# Side-chain swaps in a minibinder against a carp pyrin domain-containing protein

The target is a pyrin domain-containing protein from Cyprinus carpio.

Target sequence: MAYVSEQHLAALDDLDTDKLKRFKWRLKNHYCLSSAALEKADAPDTVDLMMKRFGPEEAVKISVEILRKMNQNHVAEQLEDKHKQTGNRLMLKLSL

Starting binder: QQQLQQILDQEVEEQFQYPEDLRLFRRFRRANRRLLRRARSARGYFQMLQFLEYLIFYARRRGRKPSVREVERDLQQFFRERIANQ

The predicted pose of the binder on its target:
């Protein structure tokens, strides 16, 4: 099973340079992440900034939201499905 | 409550690919017991564990061992910013 942050990184690594730039723009303008570090950030840096600011659970949710708004629906669906599988497994364990 | 935390502990522990990282996770979780107990909900506790997992992943990606002080500082900041108000 992959770490949540590895799943998150894999999703952002699928974006080309232009799409990552657009992702970061939405992150800055709609989620109030600092522009100085973000402007120079590659995909791993962007994951780290989001993880530290929002925590792993919320960082993934925000990324899914942005990816869908960018019409990157395949990437968003893959990330959301992996995230839901972890949550569903946990819910089952808690109900036992 | 204790059984719930054991389930959450195991869920996160199953994510680790490398035995050394699992040993670090267990060590840091033990060292930060008092902070982790301040999470008032299972969700908050789980989020703290996931953030600790992330810190270990971050250190591995950078090719270095995470220090006890850095982990404690980062966990305390995450708790204050994201968990304390839950």
């Amino acid at each position: 099973m992959a770490y949540v942050s590895e799943q998150h990184l894999a999703a952002l690594d699928d974006l080309d340079t232009d799409k990552l730039k657009r992702f970061k723009w939405r992150l800055k303008n709609h989620y109030c992440l600092s522009s100085a570090a973000l402007e120079k950030a590659d995909a791993p840096d962007t994951v780290d900034l989001m993880m530290k600011r929002f925590g792993p659970e919320e960082a993934v949710k925000i990324s899914v939201e942005i990816l869908r708004k960018m019409n990157q629906n395949h990437v968003a669906e893959q990330l959301e499905d992996k995230h839901k599988q972890t949550g569903n497994r946990l819910m089952l364990k808690l109900s036992l | 409550q204790q059984q719930l935390q054991q389930i959450l502990d195991q869920e996160v522990e199953e994510q680790f690919q490398y035995p050394e990282d699992l040993r670090l996770f267990r060590r840091f979780r033990r060292a930060n017991r008092r902070l982790l107990r301040r999470a008032r909900s299972a969700r908050g506790y789980f989020q703290m564990l996931q953030f600790l997992e992330y810190l270990i992943f971050y250190a591995r990606r950078r090719g270095r061992k995470p220090s006890v002080r850095e982990v404690e500082r980062d966990l305390q900041q995450f708790f204050r910013e994201r968990i304390a108000n839950q």

All structures and binding outcomes here are computed predictions, not measurements.

(1) The Gln50Leu variant's predicted binding outperforms that of the starting design. Both side chains, in binder helix 3, rest against target Pro56, and leucine probably suits that nonpolar ring better than an amide does. This variant becomes the parent.

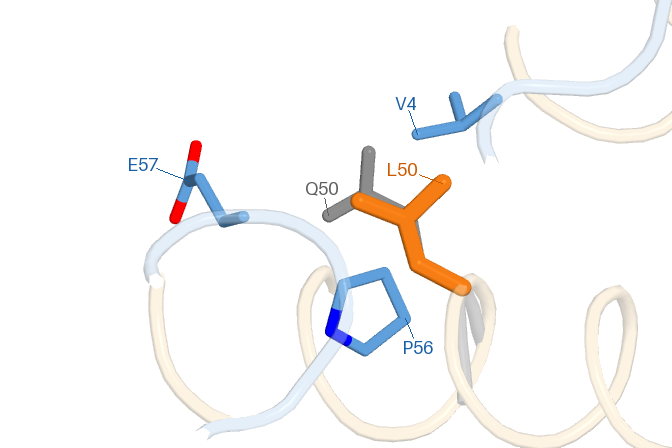
Gln50Leu near target Val4, Pro56 and Glu57, with the old side chain gray, the new one orange and target residues blue. The close-ups each come from a single predicted structure, whose polar contacts are dashed; the text goes by what most predictions agree on, which may be fewer bonds.

(2) Relative to the parent, Phe46Met weakens the predicted association. The helix 3 phenylalanine lies against target Leu90, whereas methionine finds no stable partner. Binder Leu8 also leaves target Leu90, suggesting that the ring supports this hydrophobic patch in the present parent, which is retained.

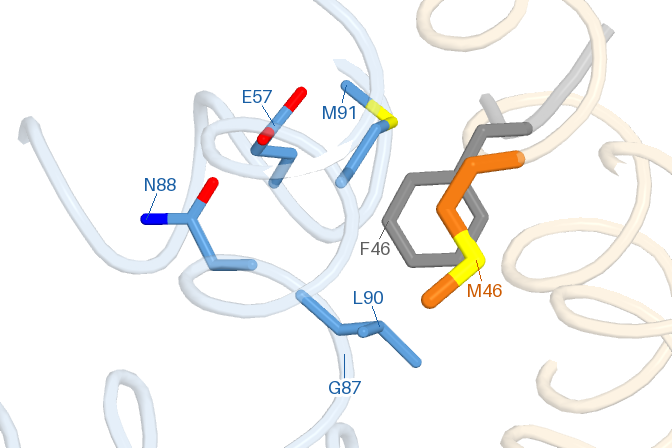
Phe46Met near target Leu90 and Met91.

(3) Glu53Ile greatly weakens the modelled interaction. The helix 3 glutamate lies along target Tyr3, but isoleucine meets target Ala2 instead, and binder Phe57 loses Tyr3 too. The branched, nonpolar side chain may disturb the seating of the target's N-terminus.

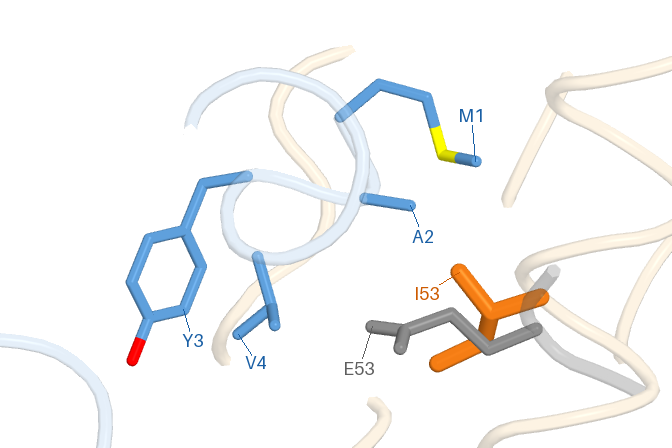
Glu53Ile near target Ala2 and Tyr3.

(4) With Tyr58Met, the binder is predicted to bind less tightly. This helix 3 position shifts from target Asp48 to Pro44, and binder Arg61 loses its salt bridge to target Asp48. Tyrosine, with its polar hydroxyl, plausibly suits this acidic surface better.

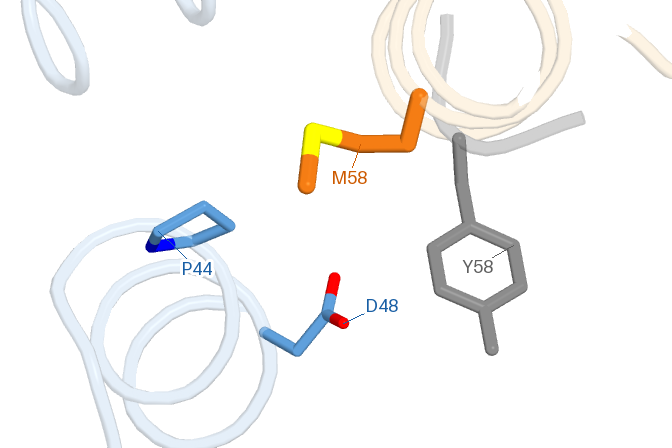
Tyr58Met near target Pro44 and Asp48.

(5) The Leu50Phe/Arg82Tyr variant falls far short of the parent in predicted binding. In the parent, Leu50 covers target Pro56, and Arg82 in helix 4 hydrogen-bonds to the backbone of target Arg53. The variant cannot be placed reliably on the target, so its contacts are unknown, and neither swap can be singled out.

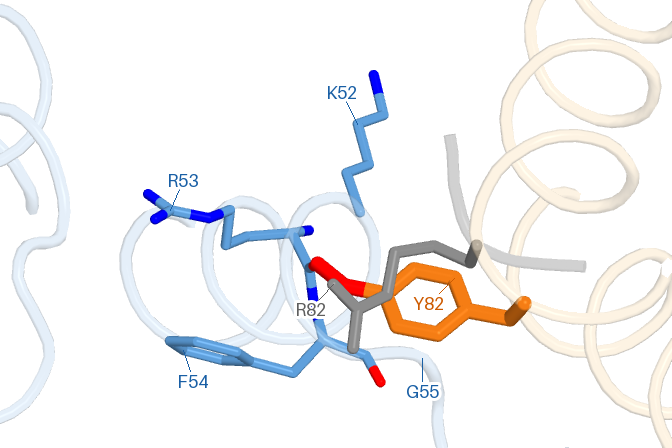
Arg82Tyr near target Lys52, Arg53 and Phe54.

(6) Gln15Leu/Gln47Glu lowers predicted affinity relative to the parent. In helix 1, leucine only grazes the target's N-terminal residues, as glutamine did. In helix 3, Glu47 presses closer to target Glu57, bringing like charges together, while binder Glu14 loses its salt bridge to target Lys93. Repulsion may contribute, but the swaps are not tested separately.

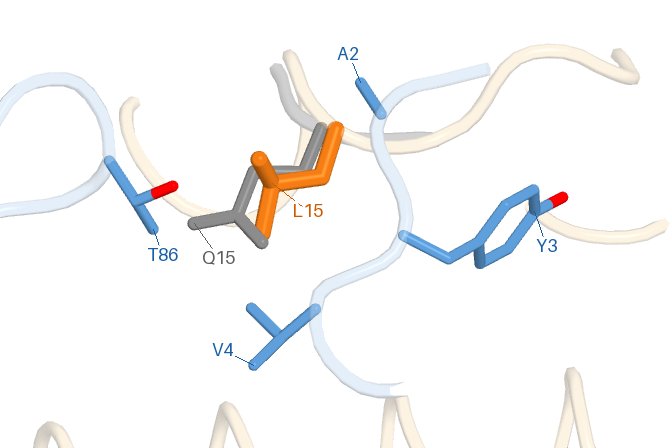
Gln15Leu near target Ala2, Tyr3 and Val4.

(7) Glu53Tyr sharply weakens the predicted interaction. Tyrosine keeps the contact with target Tyr3, and binder Gln15 and Leu50 join it, but binder Phe16 and the hydrogen bond from binder Asp21 drop away. The larger ring seems to rearrange the surroundings of target Tyr3 unfavorably.

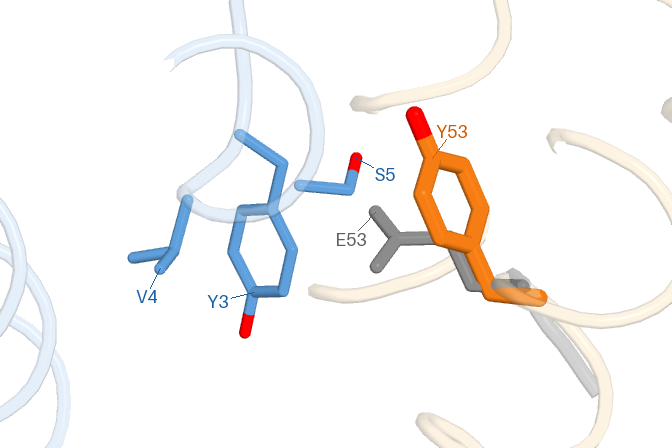
Glu53Tyr near target Tyr3, Val4 and Ser5.

(8) With Glu53His, the modelled binder holds the target much less tightly. Histidine meets target Ala2 in place of Tyr3, which also loses binder Phe16, Asp21 and Phe57. Aliphatic, aromatic and polar replacements all fare badly, suggesting that glutamate's charge or slim, flexible shape matters here.

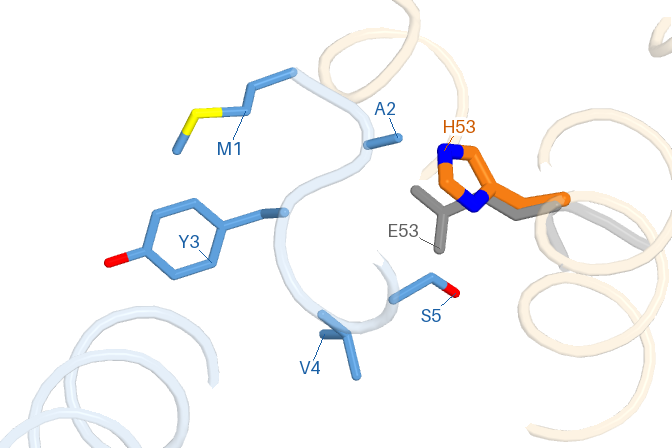
Glu53His near target Ala2 and Tyr3.

(9) The Leu50Met variant underperforms the parent in predicted binding. Methionine retains target Pro56 and also reaches target Val4, so the contacts alone do not explain the decline. Its flexible chain may cost more to order than leucine's.

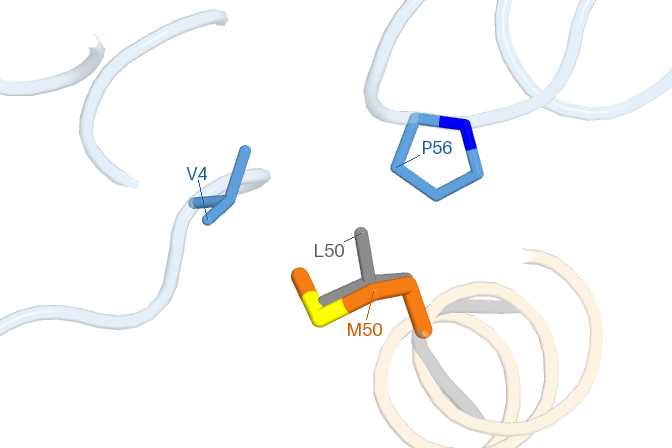
Leu50Met near target Val4 and Pro56.

(10) Relative to the parent, Leu50Trp greatly weakens the computed association. The indole spreads beyond target Pro56 to Val4, Glu57 and His83. Touching more of the target does not ensure a better fit, and this site apparently prefers a compact hydrophobic side chain.

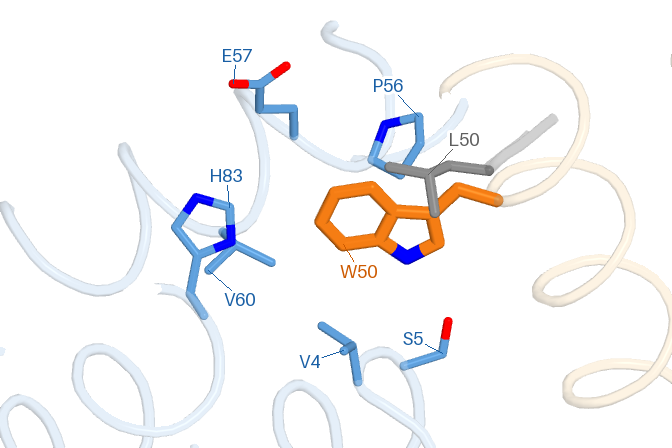
Leu50Trp near target Val4, Pro56, Glu57 and His83.

(11) Tyr54Trp weakens the predicted interaction. The helix 3 tyrosine contacts target Asp48 and Met51 and hydrogen-bonds to the aspartate. Tryptophan keeps both neighbors and adds target Lys52, but forfeits the hydrogen bond. That loss, or added bulk, may outweigh a new salt bridge between binder Asp74 and target Lys52.

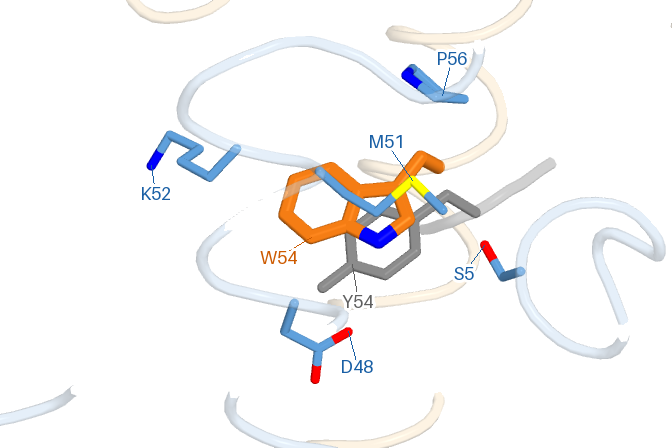
Tyr54Trp near target Asp48, Met51 and Lys52.

(12) With Arg61His, the binder is expected to bind less tightly. The helix 3 arginine forms a salt bridge with target Asp48, whereas the shorter, mostly neutral histidine settles against target Leu9 and Pro44. Losing the positive charge beside an acidic surface is a likely cause.

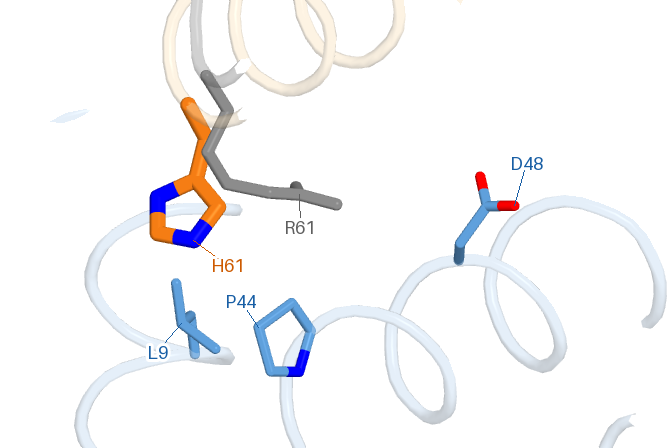
Arg61His near target Leu9, Pro44 and Asp48.

(13) The Phe78Met variant's predicted binding is far poorer than the parent's. In helix 4, phenylalanine lies over target Gly55, while methionine only brushes target Pro56. Glycine leaves the backbone exposed, and a flat ring probably covers it better than a narrow chain can.

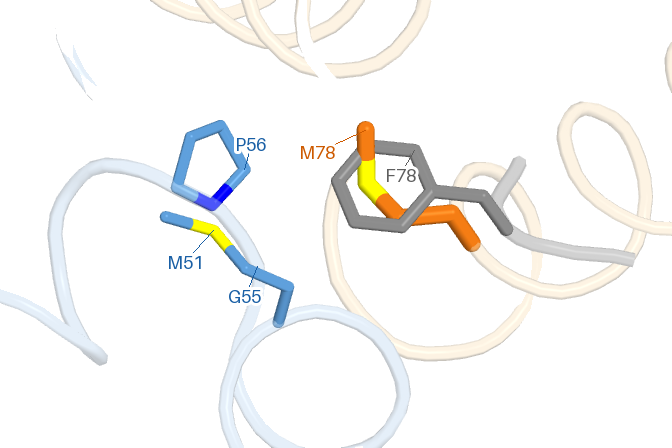
Phe78Met near target Gly55 and Pro56.

(14) Gln15Glu/Arg82His markedly weakens the predicted association. Glu15 exchanges faint N-terminal contacts for a salt bridge to target Arg89. His82 keeps the backbone hydrogen bond to target Arg53, adds one to target Lys52 and touches target Phe54. Binder Arg61 loses its salt bridge to target Asp48, but the contacts do not readily account for so large a drop.

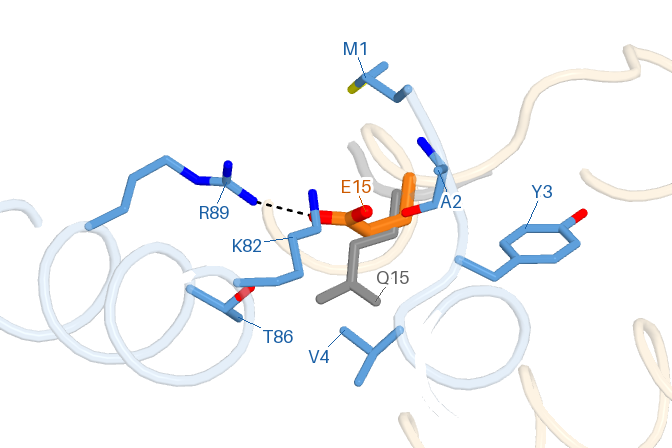
Gln15Glu near target Tyr3, Thr86 and Arg89.

(15) Leu8Tyr/Arg82Glu severely weakens the modelled interaction. Tyr8 in helix 1 stays against target Leu90, as leucine did. Glu82 gives up the hydrogen bond to the backbone of target Arg53 and gains no lasting contact. A carboxylate cannot donate to a backbone carbonyl, which may matter, although the tyrosine could also be responsible.

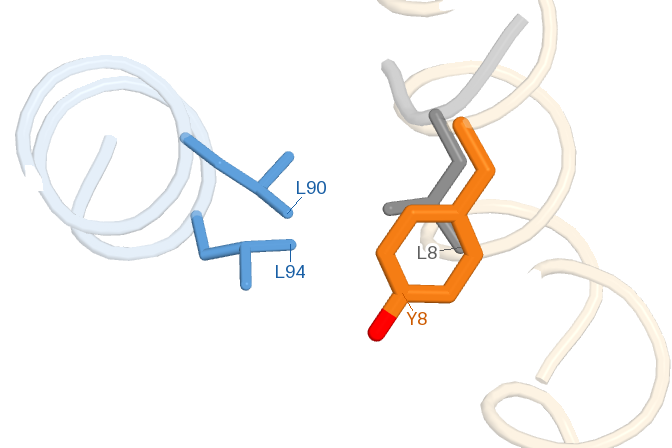
Leu8Tyr near target Leu90 and Leu94.

(16) With Arg61Glu, the binder is predicted to bind less tightly. Glutamate touches target Leu9 but cannot form the salt bridge to target Asp48. As with histidine, the result suggests that a long, cationic side chain suits this position.

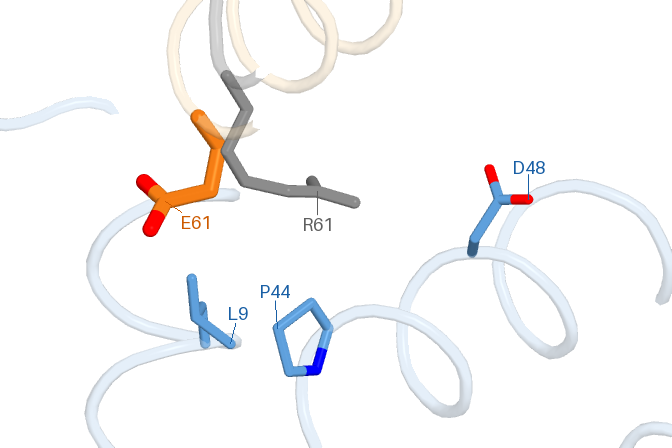
Arg61Glu near target Leu9, Pro44 and Asp48.

(17) The Phe78Glu variant trails the parent by a wide margin in predicted binding. Glutamate merely skims target Gly55 and Pro56, and new contacts from binder Arg82 do not compensate. Together with the methionine result, this points to a need for the ring's broad, nonpolar face.

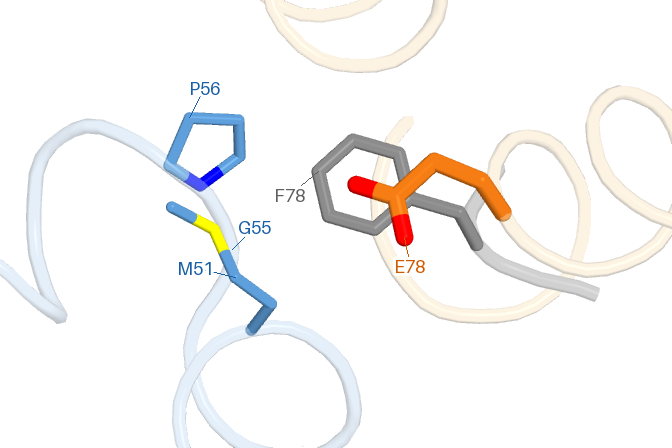
Phe78Glu near target Gly55 and Pro56.

(18) Relative to the parent, Tyr18Phe/Tyr54His strengthens the predicted association. Binder loop position 18 goes from a faint contact with target Tyr3 to no persistent one. His54 keeps tyrosine's contacts with target Asp48 and Met51, including the hydrogen bond, while adding a hydrogen bond to target Ser5 and contact with target Val47. Target Tyr3 trades binder Phe16 and Asp21 for binder Glu11, Gln15 and Phe46. A smaller, polar ring plausibly fits better at position 54, but neither swap is tested alone. Both are carried into the new parent.

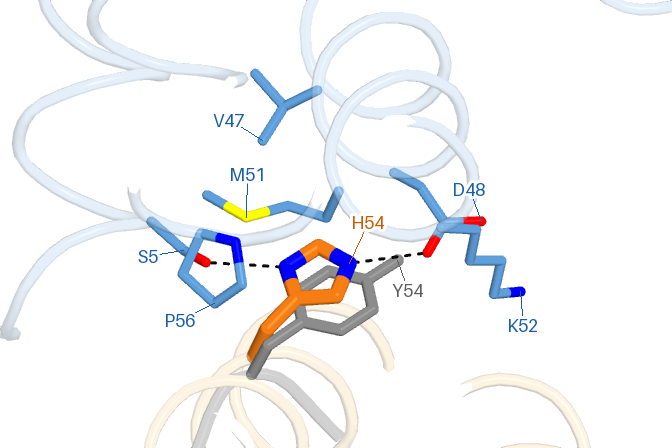
Tyr54His near target Ser5, Val47, Asp48 and Met51.

(19) Phe46Met, made in the new parent, leaves the predicted interaction essentially unchanged. Methionine loses phenylalanine's contact with target Tyr3 but, unlike in variant 2, holds on to target Leu90. That may explain the tolerance, and it suggests that a swap's effect depends on the surrounding design. The parent keeps Phe46.

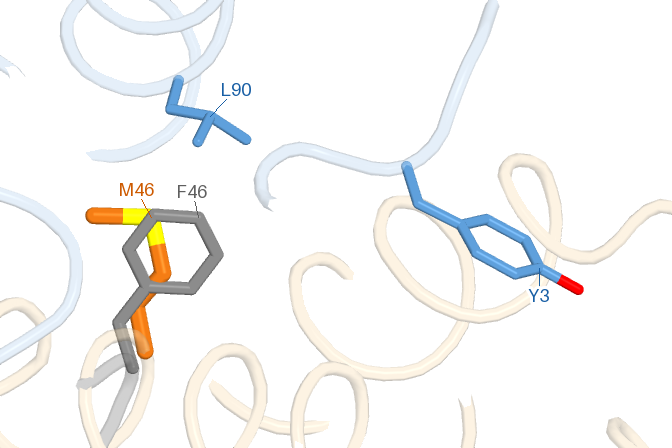
Phe46Met near target Tyr3 and Leu90.

The best design is variant 18, which carries Tyr18Phe/Gln50Leu/Tyr54His. Its interface is modelled with confidence, and its predicted binding is far better than that of the starting design.

Final binder: QQQLQQILDQEVEEQFQFPEDLRLFRRFRRANRRLLRRARSARGYFQMLLFLEHLIFYARRRGRKPSVREVERDLQQFFRERIANQ

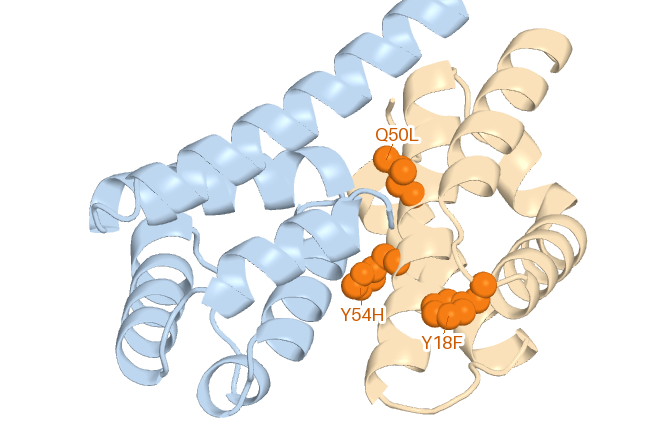
The final complex, with the target pale blue, the binder pale orange and side chains that differ from the start shown as orange spheres.

The predictions favor a binder whose helix 3 matches the target closely in both size and polarity. Binder position 50 does best with leucine against target Pro56, ahead of glutamine, methionine and tryptophan. Position 54 appears to want a modest ring that hydrogen-bonds to target Ser5 and Asp48. Glu53 beside target Tyr3 is best left alone, as is the ring of binder Phe78 over target Gly55 and Pro56.

Along the target's acidic stretch, the models favor polar and cationic partners. In the final complex, binder Tyr58 hydrogen-bonds to target Asp45, and binder Arg62 pairs with target Asp42 and Asp45. Arginine is preferred at binder position 61, although it ends up against target Leu9 and Pro44 without its earlier salt bridge. At the target's C-terminal end, binder Ile7, Leu8 and Phe46 cover target Leu90 and Leu94, flanked by salt bridges from binder Glu11 and Glu14 to target Arg89 and Lys93.

The predictions argue against tryptophan at binder positions 50 and 54, against replacing Glu53, and against removing the rings at 58 and 78 or the positive charge at 61. Binder Arg82, which hydrogen-bonds to the target's backbone, is probably worth keeping, though it is only ever changed alongside another residue.